Sequence Changes in an Antibody Fv Directed at Janus-B

The target is sex-regulated protein janus-B (janB) of Drosophila pseudoobscura pseudoobscura: MKILNCFSLIGQCAKPILRTYTSPAADLLKLPRVDIKEGKLRYLLLSVYIHGETKHARTVVRGWNTDSHDDIYYKNVRAMEKLGLCTKCLGGGKMDNDESARKIKIHGSCKTFGAANHHKTKEILLSSSKYKNFNITVKK

The starting binder is an antibody Fv with these heavy-chain and light-chain variable domains: VH: EVQLVESGGGLVKPGGSLRLSCAASGFTFSDYGMSWVRQTPEKRLEWVATISSGGSYTYFPDSVQGRFTISRDNAKNSLYLQMNSLRAEDTAVYYCAREDYGDYEYFDYWGQGTTVTVSS VL: DIVMTQTPLSLSVTPGQPASISCKSSQSLLDSDGKTYLNWYLQKPGQSPQLLIYEVSNRFSGVPDRFSGSGSGTDFTLKISRVEAEDVGVYYCMQGTHFPYTFGGGTKVEIK

Backbone model:
Amino acid sequence: MKILNCFSLIGQCAKPILRTYTSPAADLLKLPRVDIKEGKLRYLLLSVYIHGETKHARTVVRGWNTDSHDDIYYKNVRAMEKLGLCTKCLGGGKMDNDESARKIKIHGSCKTFGAANHHKTKEILLSSSKYKNFNITVKK
Amino acid sequence: EVQLVESGGGLVKPGGSLRLSCAASGFTFSDYGMSWVRQTPEKRLEWVATISSGGSYTYFPDSVQGRFTISRDNAKNSLYLQMNSLRAEDTAVYYCAREDYGDYEYFDYWGQGTTVTVSS
Amino acid sequence: DIVMTQTPLSLSVTPGQPASISCKSSQSLLDSDGKTYLNWYLQKPGQSPQLLIYEVSNRFSGVPDRFSGSGSGTDFTLKISRVEAEDVGVYYCMQGTHFPYTFGGGTKVEIK
Repeated sequence: MKILNCFSLIGQCAKPILRTYTSPAADLLKLPRVDIKEGKLRYLLLSVYIHGETKHARTVVRGWNTDSHDDIYYKNVRAMEKLGLCTKCLGGGKMDNDESARKIKIHGSCKTFGAANHHKTKEILLSSSKYKNFNITVKK
Repeated sequence: EVQLVESGGGLVKPGGSLRLSCAASGFTFSDYGMSWVRQTPEKRLEWVATISSGGSYTYFPDSVQGRFTISRDNAKNSLYLQMNSLRAEDTAVYYCAREDYGDYEYFDYWGQGTTVTVSS
Repeated sequence: DIVMTQTPLSLSVTPGQPASISCKSSQSLLDSDGKTYLNWYLQKPGQSPQLLIYEVSNRFSGVPDRFSGSGSGTDFTLKISRVEAEDVGVYYCMQGTHFPYTFGGGTKVEIK
């Protein structure tokens, strides 16, 4: 629907559609900081915030098995808009998530949004209970 | 220097099974993804399977999905391809290949190959 | 699956003369990371394939500078500025942008 358009791909939201029974602030706090699949991934580092309130932005890692970073972005923007939240992409890259070996390799960039700060991504992954004991390397 | 040596090829009847092995040396095997690539009698190259460096992820084209299994033993520096329900079109030279995970999606070093012939 | 089409199927070259091989893909090989995973391999007679060029134009370690790659999107070219006897064999393009990985049908290069 054209009514849900943001004015730019860089994370401005035109307006939220608010038909939920939960507050955007509560939904923001409940967002997983890490949501990544196993295997060869494209990933984005995203800043999520309540429209107009960037002081309380939450930085999240989202990785998916897809041919395009733009698909990951669109999926996440749509999901956040349903919660009354806005999304700004902080860059992207690639990840090889080998969960049985407890290894993650982080590298690369996204054409549309540039390279994420991969060291920040590593910090966020290590802050999660699932990945805190992984061997996480950044290629540089 | 990187070395990859395949073995286990042979003659097998349609519907049969065969297990290929690849012995790796000259690099830290557990740091690299590994693949099998086959070359048909018509000299066409076809990617067959990929396994992640830790072994948790495997990838296959539709032509072998459900029939072939790829595995590795990082303690033995060995890669395996289990081929089941073999068909005549599986006849090929099978190469073990090293995949460079990271910025590059390519096979940088290849073994010498082992021949699989599927005929009645 | 991405179809990789190579032309010509065979090429007969006088030593010291240039050679050019075309590879066309059925879809763009530009990844969303901004890179293009189009690779070239040479299989010399009786040998396994060896990597020549990765990511369109990067020569692999030990590959002579007479080999060069170019192209973008769906159209790619491998050039040999001066063909030598050791360059005979079958040349394959390969794409690594999309699963499943796919190869071109090959171009046989011979010395005349």

The site on the target consists largely of strands and is rich in charge. Lys40, Arg42, Lys94, Lys103, Lys105 and Lys139 supply basic groups, while Asp96 and Asp98 lie on a strand leading into a short helix. Numbering runs sequentially along each chain and follows no antibody convention. All structures and binding effects described here are computed, not measured.

(1) The first mutant has tyrosine in place of heavy-chain Ser53, tryptophan in place of heavy-chain Tyr101, and alanine in place of both heavy-chain Tyr106 and light-chain Gly96. Its predicted binding parallels that of the starting design, and is just as poor. Neither can be placed reliably on the target, so there are no contacts to compare, and the starting design remains the running best.

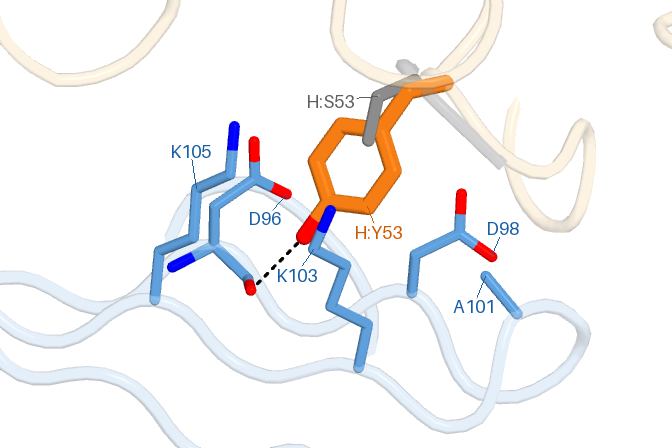
Tyrosine in place of heavy-chain Ser53, with the old side chain in gray, the new in orange, and target residues including Asp96, Asp98 and Lys103 in blue. These views use one predicted model apiece and draw its polar contacts as dashes; the text goes by what most predictions agree on, which may be fewer bonds.

(2) It is through tyrosine in place of heavy-chain Ser53 and alanine in place of heavy-chain Tyr106 that the binder is next modified, and its predicted affinity stays equally low. Adding a ring to CDR-H2 while removing one from CDR-H3 yields no credible binding mode, and the pair is set aside.

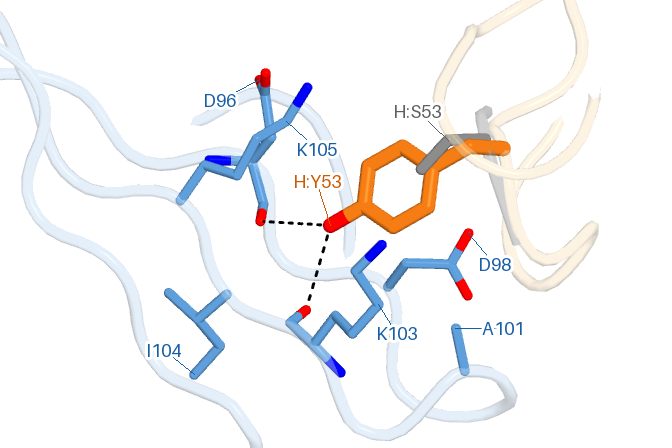
Tyrosine in place of heavy-chain Ser53, with target Asp96, Asp98, Lys103 and Lys105.

(3) It is tyrosine in place of heavy-chain Thr50 whose consequences are considered here: modelled binding holds at the same poor level. This larger CDR-H2 side chain does not by itself settle the Fv on the target, and the running best is unchanged.

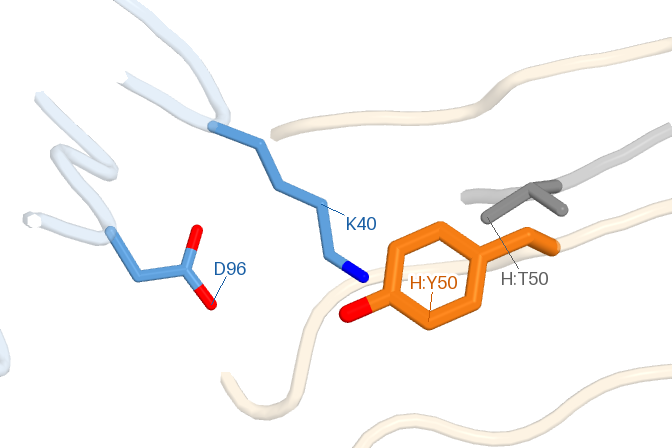
Tyrosine in place of heavy-chain Thr50, with target Lys40 and Asp96.

(4) For the heavy-chain combination of serine in place of Gly33, tyrosine in place of Thr50 and tryptophan in place of Tyr101, predicted binding is steady, and still poor. All three heavy-chain CDRs are altered, yet the orientation of the Fv remains uncertain. The starting design stands.

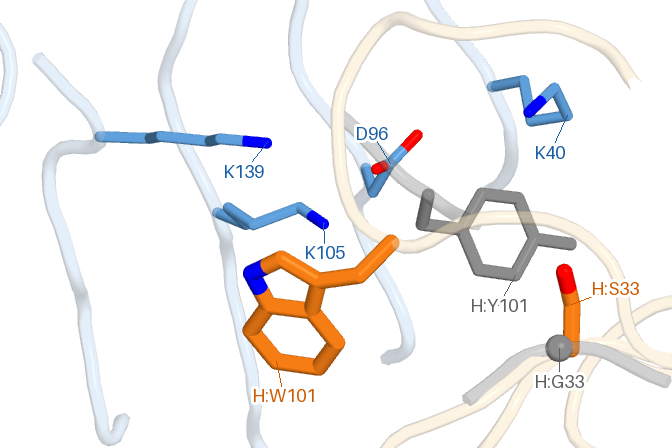
Tryptophan in place of heavy-chain Tyr101 and serine in place of heavy-chain Gly33, with target Lys40, Asp96, Lys105 and Lys139.

(5) This mutant has tyrosine in place of heavy-chain Ser53 and tryptophan in place of heavy-chain Tyr101, heavy-chain Tyr104 and light-chain Tyr101. Its predicted binding far outperforms that of the running best, and a defined interface appears. In CDR-H2, heavy-chain Tyr53 hydrogen-bonds to the backbone of target Asp96 and Lys103, and rests against these residues and Asp98, Ala101 and Lys105. In CDR-H3, heavy-chain Trp101 lies against target Lys105, Thr137 and Lys139, while heavy-chain Trp104 covers target Lys40, Lys94, Met95, Asp96 and His107. Light-chain Trp101, in CDR-L3, only grazes target Lys40. Broad rings plausibly suit this surface because lysines offer long hydrocarbon stems to pack against. No single mutation can be credited, although heavy-chain Tyr53 and Trp101 do not suffice alongside the alanines of the first mutant. All four mutations are carried forward.

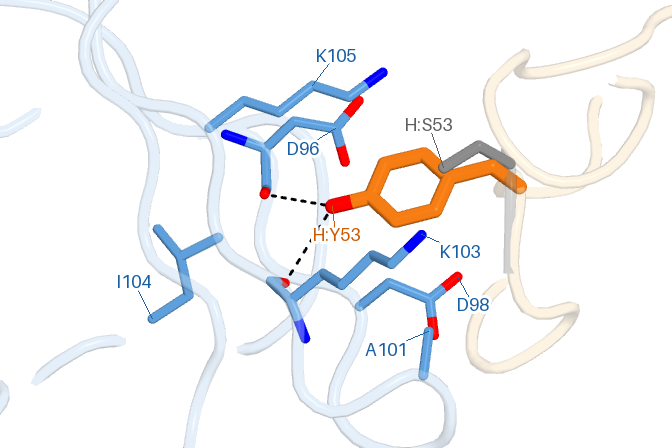
Tyrosine in place of heavy-chain Ser53, with target Asp96, Asp98, Ala101, Lys103 and Lys105.

(6) The heavy chain is next modified through asparagine in place of Tyr53, phenylalanine in place of Gly54, arginine in place of Gly55, glutamate in place of Asp100 and tyrosine in place of Trp104, and predicted affinity falls sharply. No dependable binding mode remains. In the running best, both glycines hydrogen-bond through their backbones to target Asp98, and heavy-chain Gly54 also to target Ser100, whereas heavy-chain Asp100 makes no persistent contact. Bulky replacements may distort this closely fitted turn, and smaller residues at heavy-chain positions 53 and 104 may sacrifice packing. These effects cannot be separated, and the mutant is discarded.

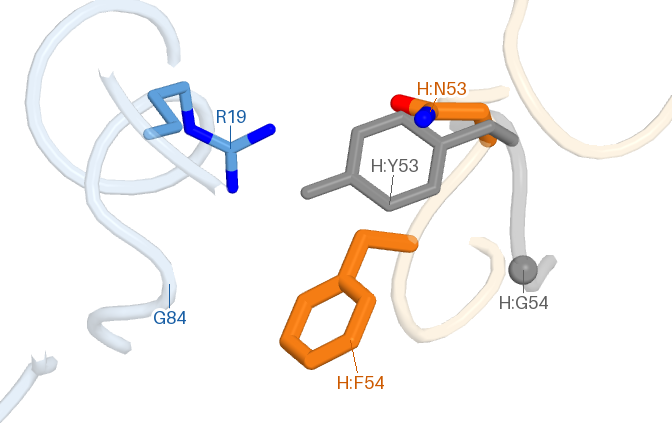
Asparagine in place of heavy-chain Tyr53 and phenylalanine in place of heavy-chain Gly54, with target Arg19 and Gly84 and the old binder superposed on the new pose.

(7) It is a set spanning both chains whose consequences follow: glutamine in place of heavy-chain Asp31, histidine in place of heavy-chain Ser52, tyrosine in place of heavy-chain Asp103, phenylalanine in place of light-chain Asp33 and glutamine in place of light-chain Gly34. Modelled binding worsens greatly, and the Fv again loses its defined placement. Beforehand, the aspartates form salt bridges with target Lys103, Lys139 and Lys94, respectively, heavy-chain Ser52 hydrogen-bonds to target Asp98, and light-chain Gly34 brushes target Lys111. Loss of charge complementarity is a likely cause, though added bulk may contribute. None of these mutations is kept.

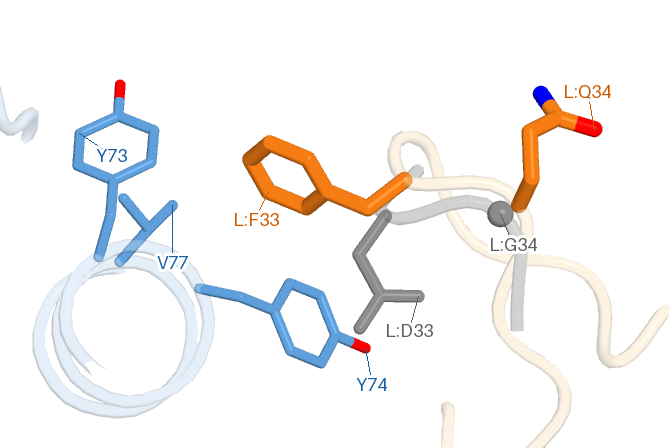
Phenylalanine in place of light-chain Asp33 and glutamine in place of light-chain Gly34, with target Tyr73, Tyr74 and Val77 and the old binder superposed on the new pose.

(8) For a heavy chain with serine in place of Gly33, tyrosine in place of both Thr50 and Glu99, glutamate in place of Asp100 and alanine in place of Tyr106, predicted binding is slightly higher. In CDR-H3, heavy-chain Tyr99 exchanges a salt bridge to target Lys40 for a hydrogen bond and removes a negative charge from beside target Asp96. Heavy-chain Glu100 forms a salt bridge with target Lys139 that the shorter aspartate lacks. Heavy-chain Tyr50 packs against target Lys40, which threonine scarcely reaches. Heavy-chain Ser33 now grazes target Asp96, and heavy-chain position 106 stays unengaged. Elsewhere, heavy-chain Trp101 gains packing with target Lys94 and Met95, a hydrogen bond to target Ser100 passes from heavy-chain Gly54 to Ser56, and target Lys40 loses its hydrogen bond to heavy-chain Tyr57 and its packing with heavy-chain Trp104. Such exchanges may explain why the gain is small. The whole set enters the running best.

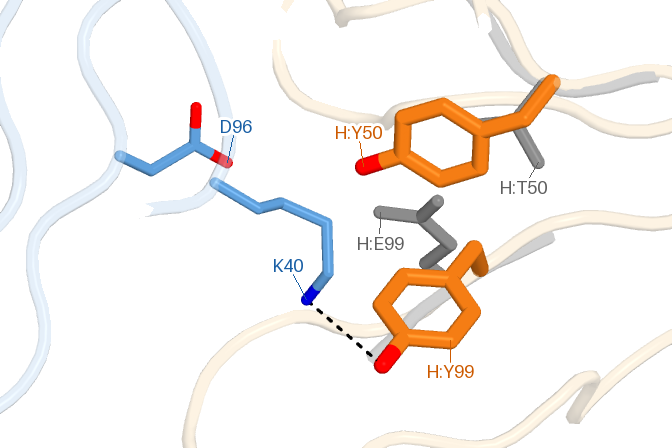
Tyrosine in place of heavy-chain Glu99 and Thr50, with target Lys40 and Asp96.

(9) The mutant with tryptophan in place of light-chain Met94 underperforms the running best in predicted binding. Neither side chain at this CDR-L3 position engages the target consistently, but heavy-chain Tyr57 loses its packing against target Glu38, and heavy-chain Tyr99 its hydrogen bond to target Lys40. The larger ring may disturb neighbouring loops from within the Fv. Methionine is retained.

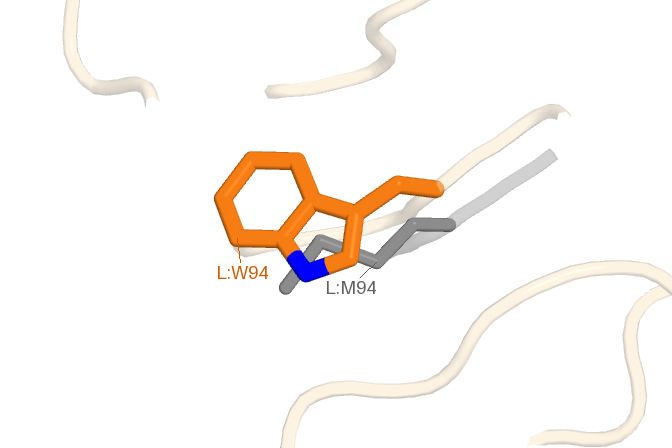
Tryptophan in place of light-chain Met94, with no target residue near enough to be drawn.

(10) It is through glutamate in place of light-chain Thr97 that CDR-L3 is modified, and predicted affinity rises. Threonine only skims target Arg42, whereas glutamate forms a salt bridge with it. Meanwhile, light-chain Ser32 loses its hydrogen bond to that arginine, and packing lapses between heavy-chain Tyr59 and target Lys40 and between light-chain Leu30 and target Lys111. The longer side chain appears to suit the position, although this comparison does not separate charge from size or shape. Glutamate is carried forward.

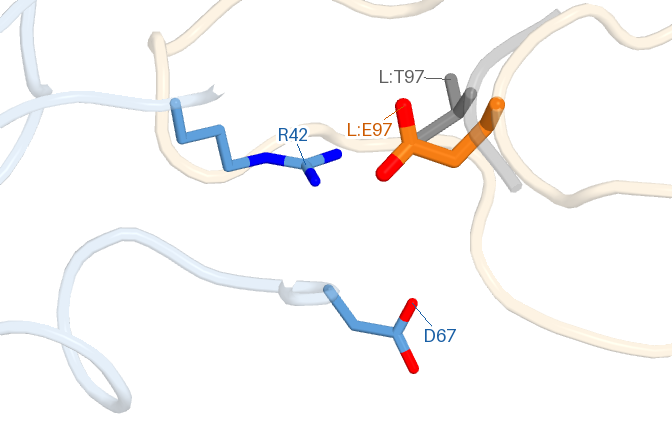
Glutamate in place of light-chain Thr97, with target Arg42 and Asp67.

(11) It is tyrosine in place of light-chain Phe99 that is examined next: modelled binding holds about level. Phenylalanine has no persistent target contact at this stage, and tyrosine makes only a glancing one with target Lys40. The added hydroxyl seems to contribute little, and phenylalanine stays.

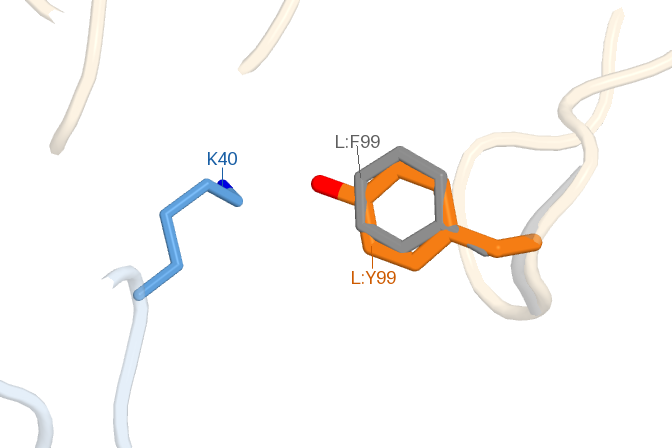
Tyrosine in place of light-chain Phe99, with target Lys40.

(12) For arginine in place of light-chain Lys35 together with serine in place of light-chain Gly96, predicted binding is slightly higher. The CDR-L1 arginine, like the lysine before it, merely brushes target His107, and neither residue at light-chain position 96 has a stable target contact. Heavy-chain Tyr57 loses packing against target Lys40. The contacts do not explain the small gain, but both mutations join the running best.

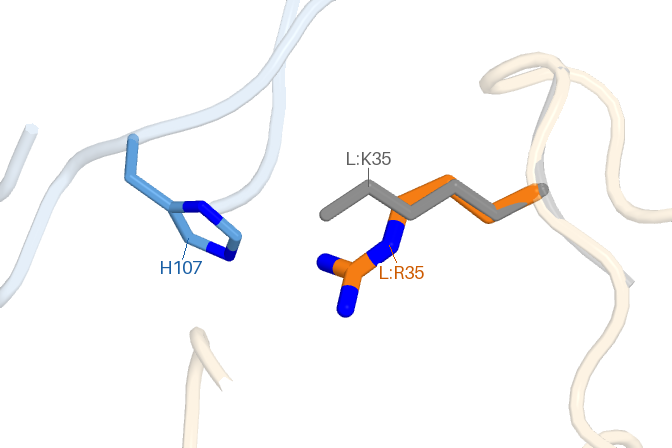
Arginine in place of light-chain Lys35, with target His107.

(13) With phenylalanine in place of light-chain Glu97, predicted binding roughly parallels that of the running best. The salt bridge to target Arg42 gives way to a faint contact. Heavy-chain Asp103 also loses its salt bridge to target Lys139, and light-chain Asp33 its backbone hydrogen bond to target Ser109, while heavy-chain Ser56 gains a hydrogen bond to the backbone of target Glu99. Negative charge thus seems dispensable here, and the earlier advantage over threonine may partly reflect size or shape. Glutamate is kept.

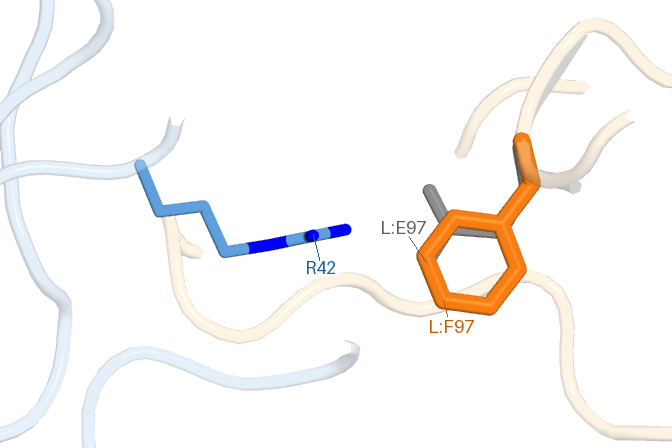
Phenylalanine in place of light-chain Glu97, with target Arg42.

(14) It is through tyrosine in place of light-chain Asp31 that CDR-L1 is modified, and predicted affinity falls steeply. Aspartate forms salt bridges with target Arg42 and Lys94, whereas tyrosine lies against target Asp67. Farther away, heavy-chain Ser56 loses hydrogen bonds to target Asp98 and the Ser100 backbone, and heavy-chain Asp103 its salt bridge to target Lys139. New contacts from heavy-chain Ser56, Tyr57 and Tyr59 to target Glu38, Lys40 and Asn65, respectively, do not compensate. The compact carboxylate probably helps position the whole Fv, and it is retained.

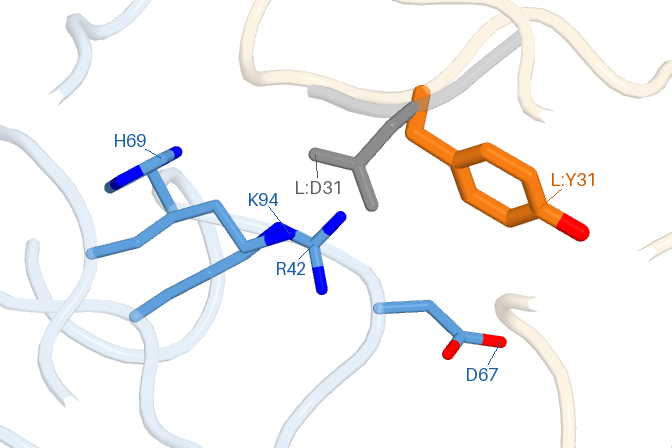
Tyrosine in place of light-chain Asp31, with target Arg42, Asp67, His69 and Lys94.

The best design overall is the twelfth mutant, which has a confidently modelled interface and is predicted to bind far better than the start: VH: EVQLVESGGGLVKPGGSLRLSCAASGFTFSDYSMSWVRQTPEKRLEWVAYISYGGSYTYFPDSVQGRFTISRDNAKNSLYLQMNSLRAEDTAVYYCARYEWGDWEAFDYWGQGTTVTVSS VL: DIVMTQTPLSLSVTPGQPASISCKSSQSLLDSDGRTYLNWYLQKPGQSPQLLIYEVSNRFSGVPDRFSGSGSGTDFTLKISRVEAEDVGVYYCMQSEHFPWTFGGGTKVEIK

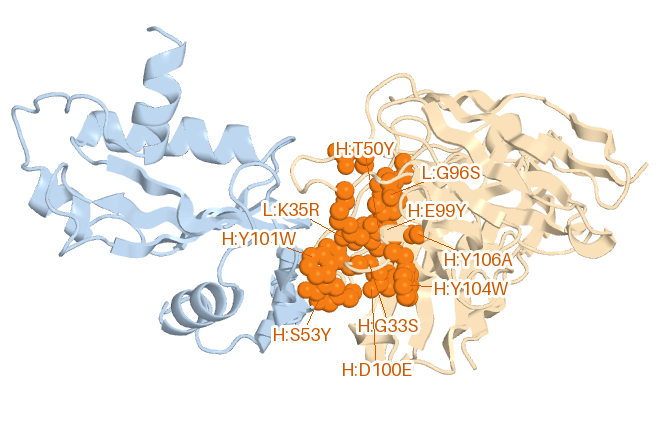
The whole final complex, with the target in pale blue, the binder in pale orange and side chains that differ from the start as orange spheres.

The predictions favor acidic side chains facing the target's basic residues. The clearest case is light-chain Asp31, paired with target Arg42 and Lys94. Light-chain Asp33 at target Lys94, heavy-chain Asp31 at target Lys103, and heavy-chain Glu100 and Asp103 at target Lys139 fit the pattern but are tested only in groups. Heavy-chain Glu105, never varied, pairs with target Lys40. Light-chain position 97 accepts glutamate or phenylalanine about equally.

They also favor aromatic residues over the target's strands: heavy-chain Tyr53 bonding to the backbone of target Asp96 and Lys103, heavy-chain Trp101 spanning target Lys94 to Asp96 and Lys105 to His107, and a neutral heavy-chain Tyr99 at target Lys40. Heavy-chain Trp104 arrives with the large gain, though it is not among the final design's principal contacts. Around target Asp98, the preferred residues are small, namely heavy-chain Ser52, Gly54, Gly55 and Ser56. Crowding that turn, exchanging the salt-bridging aspartates for larger neutral residues, or placing tryptophan at light-chain position 94 is expected to weaken binding.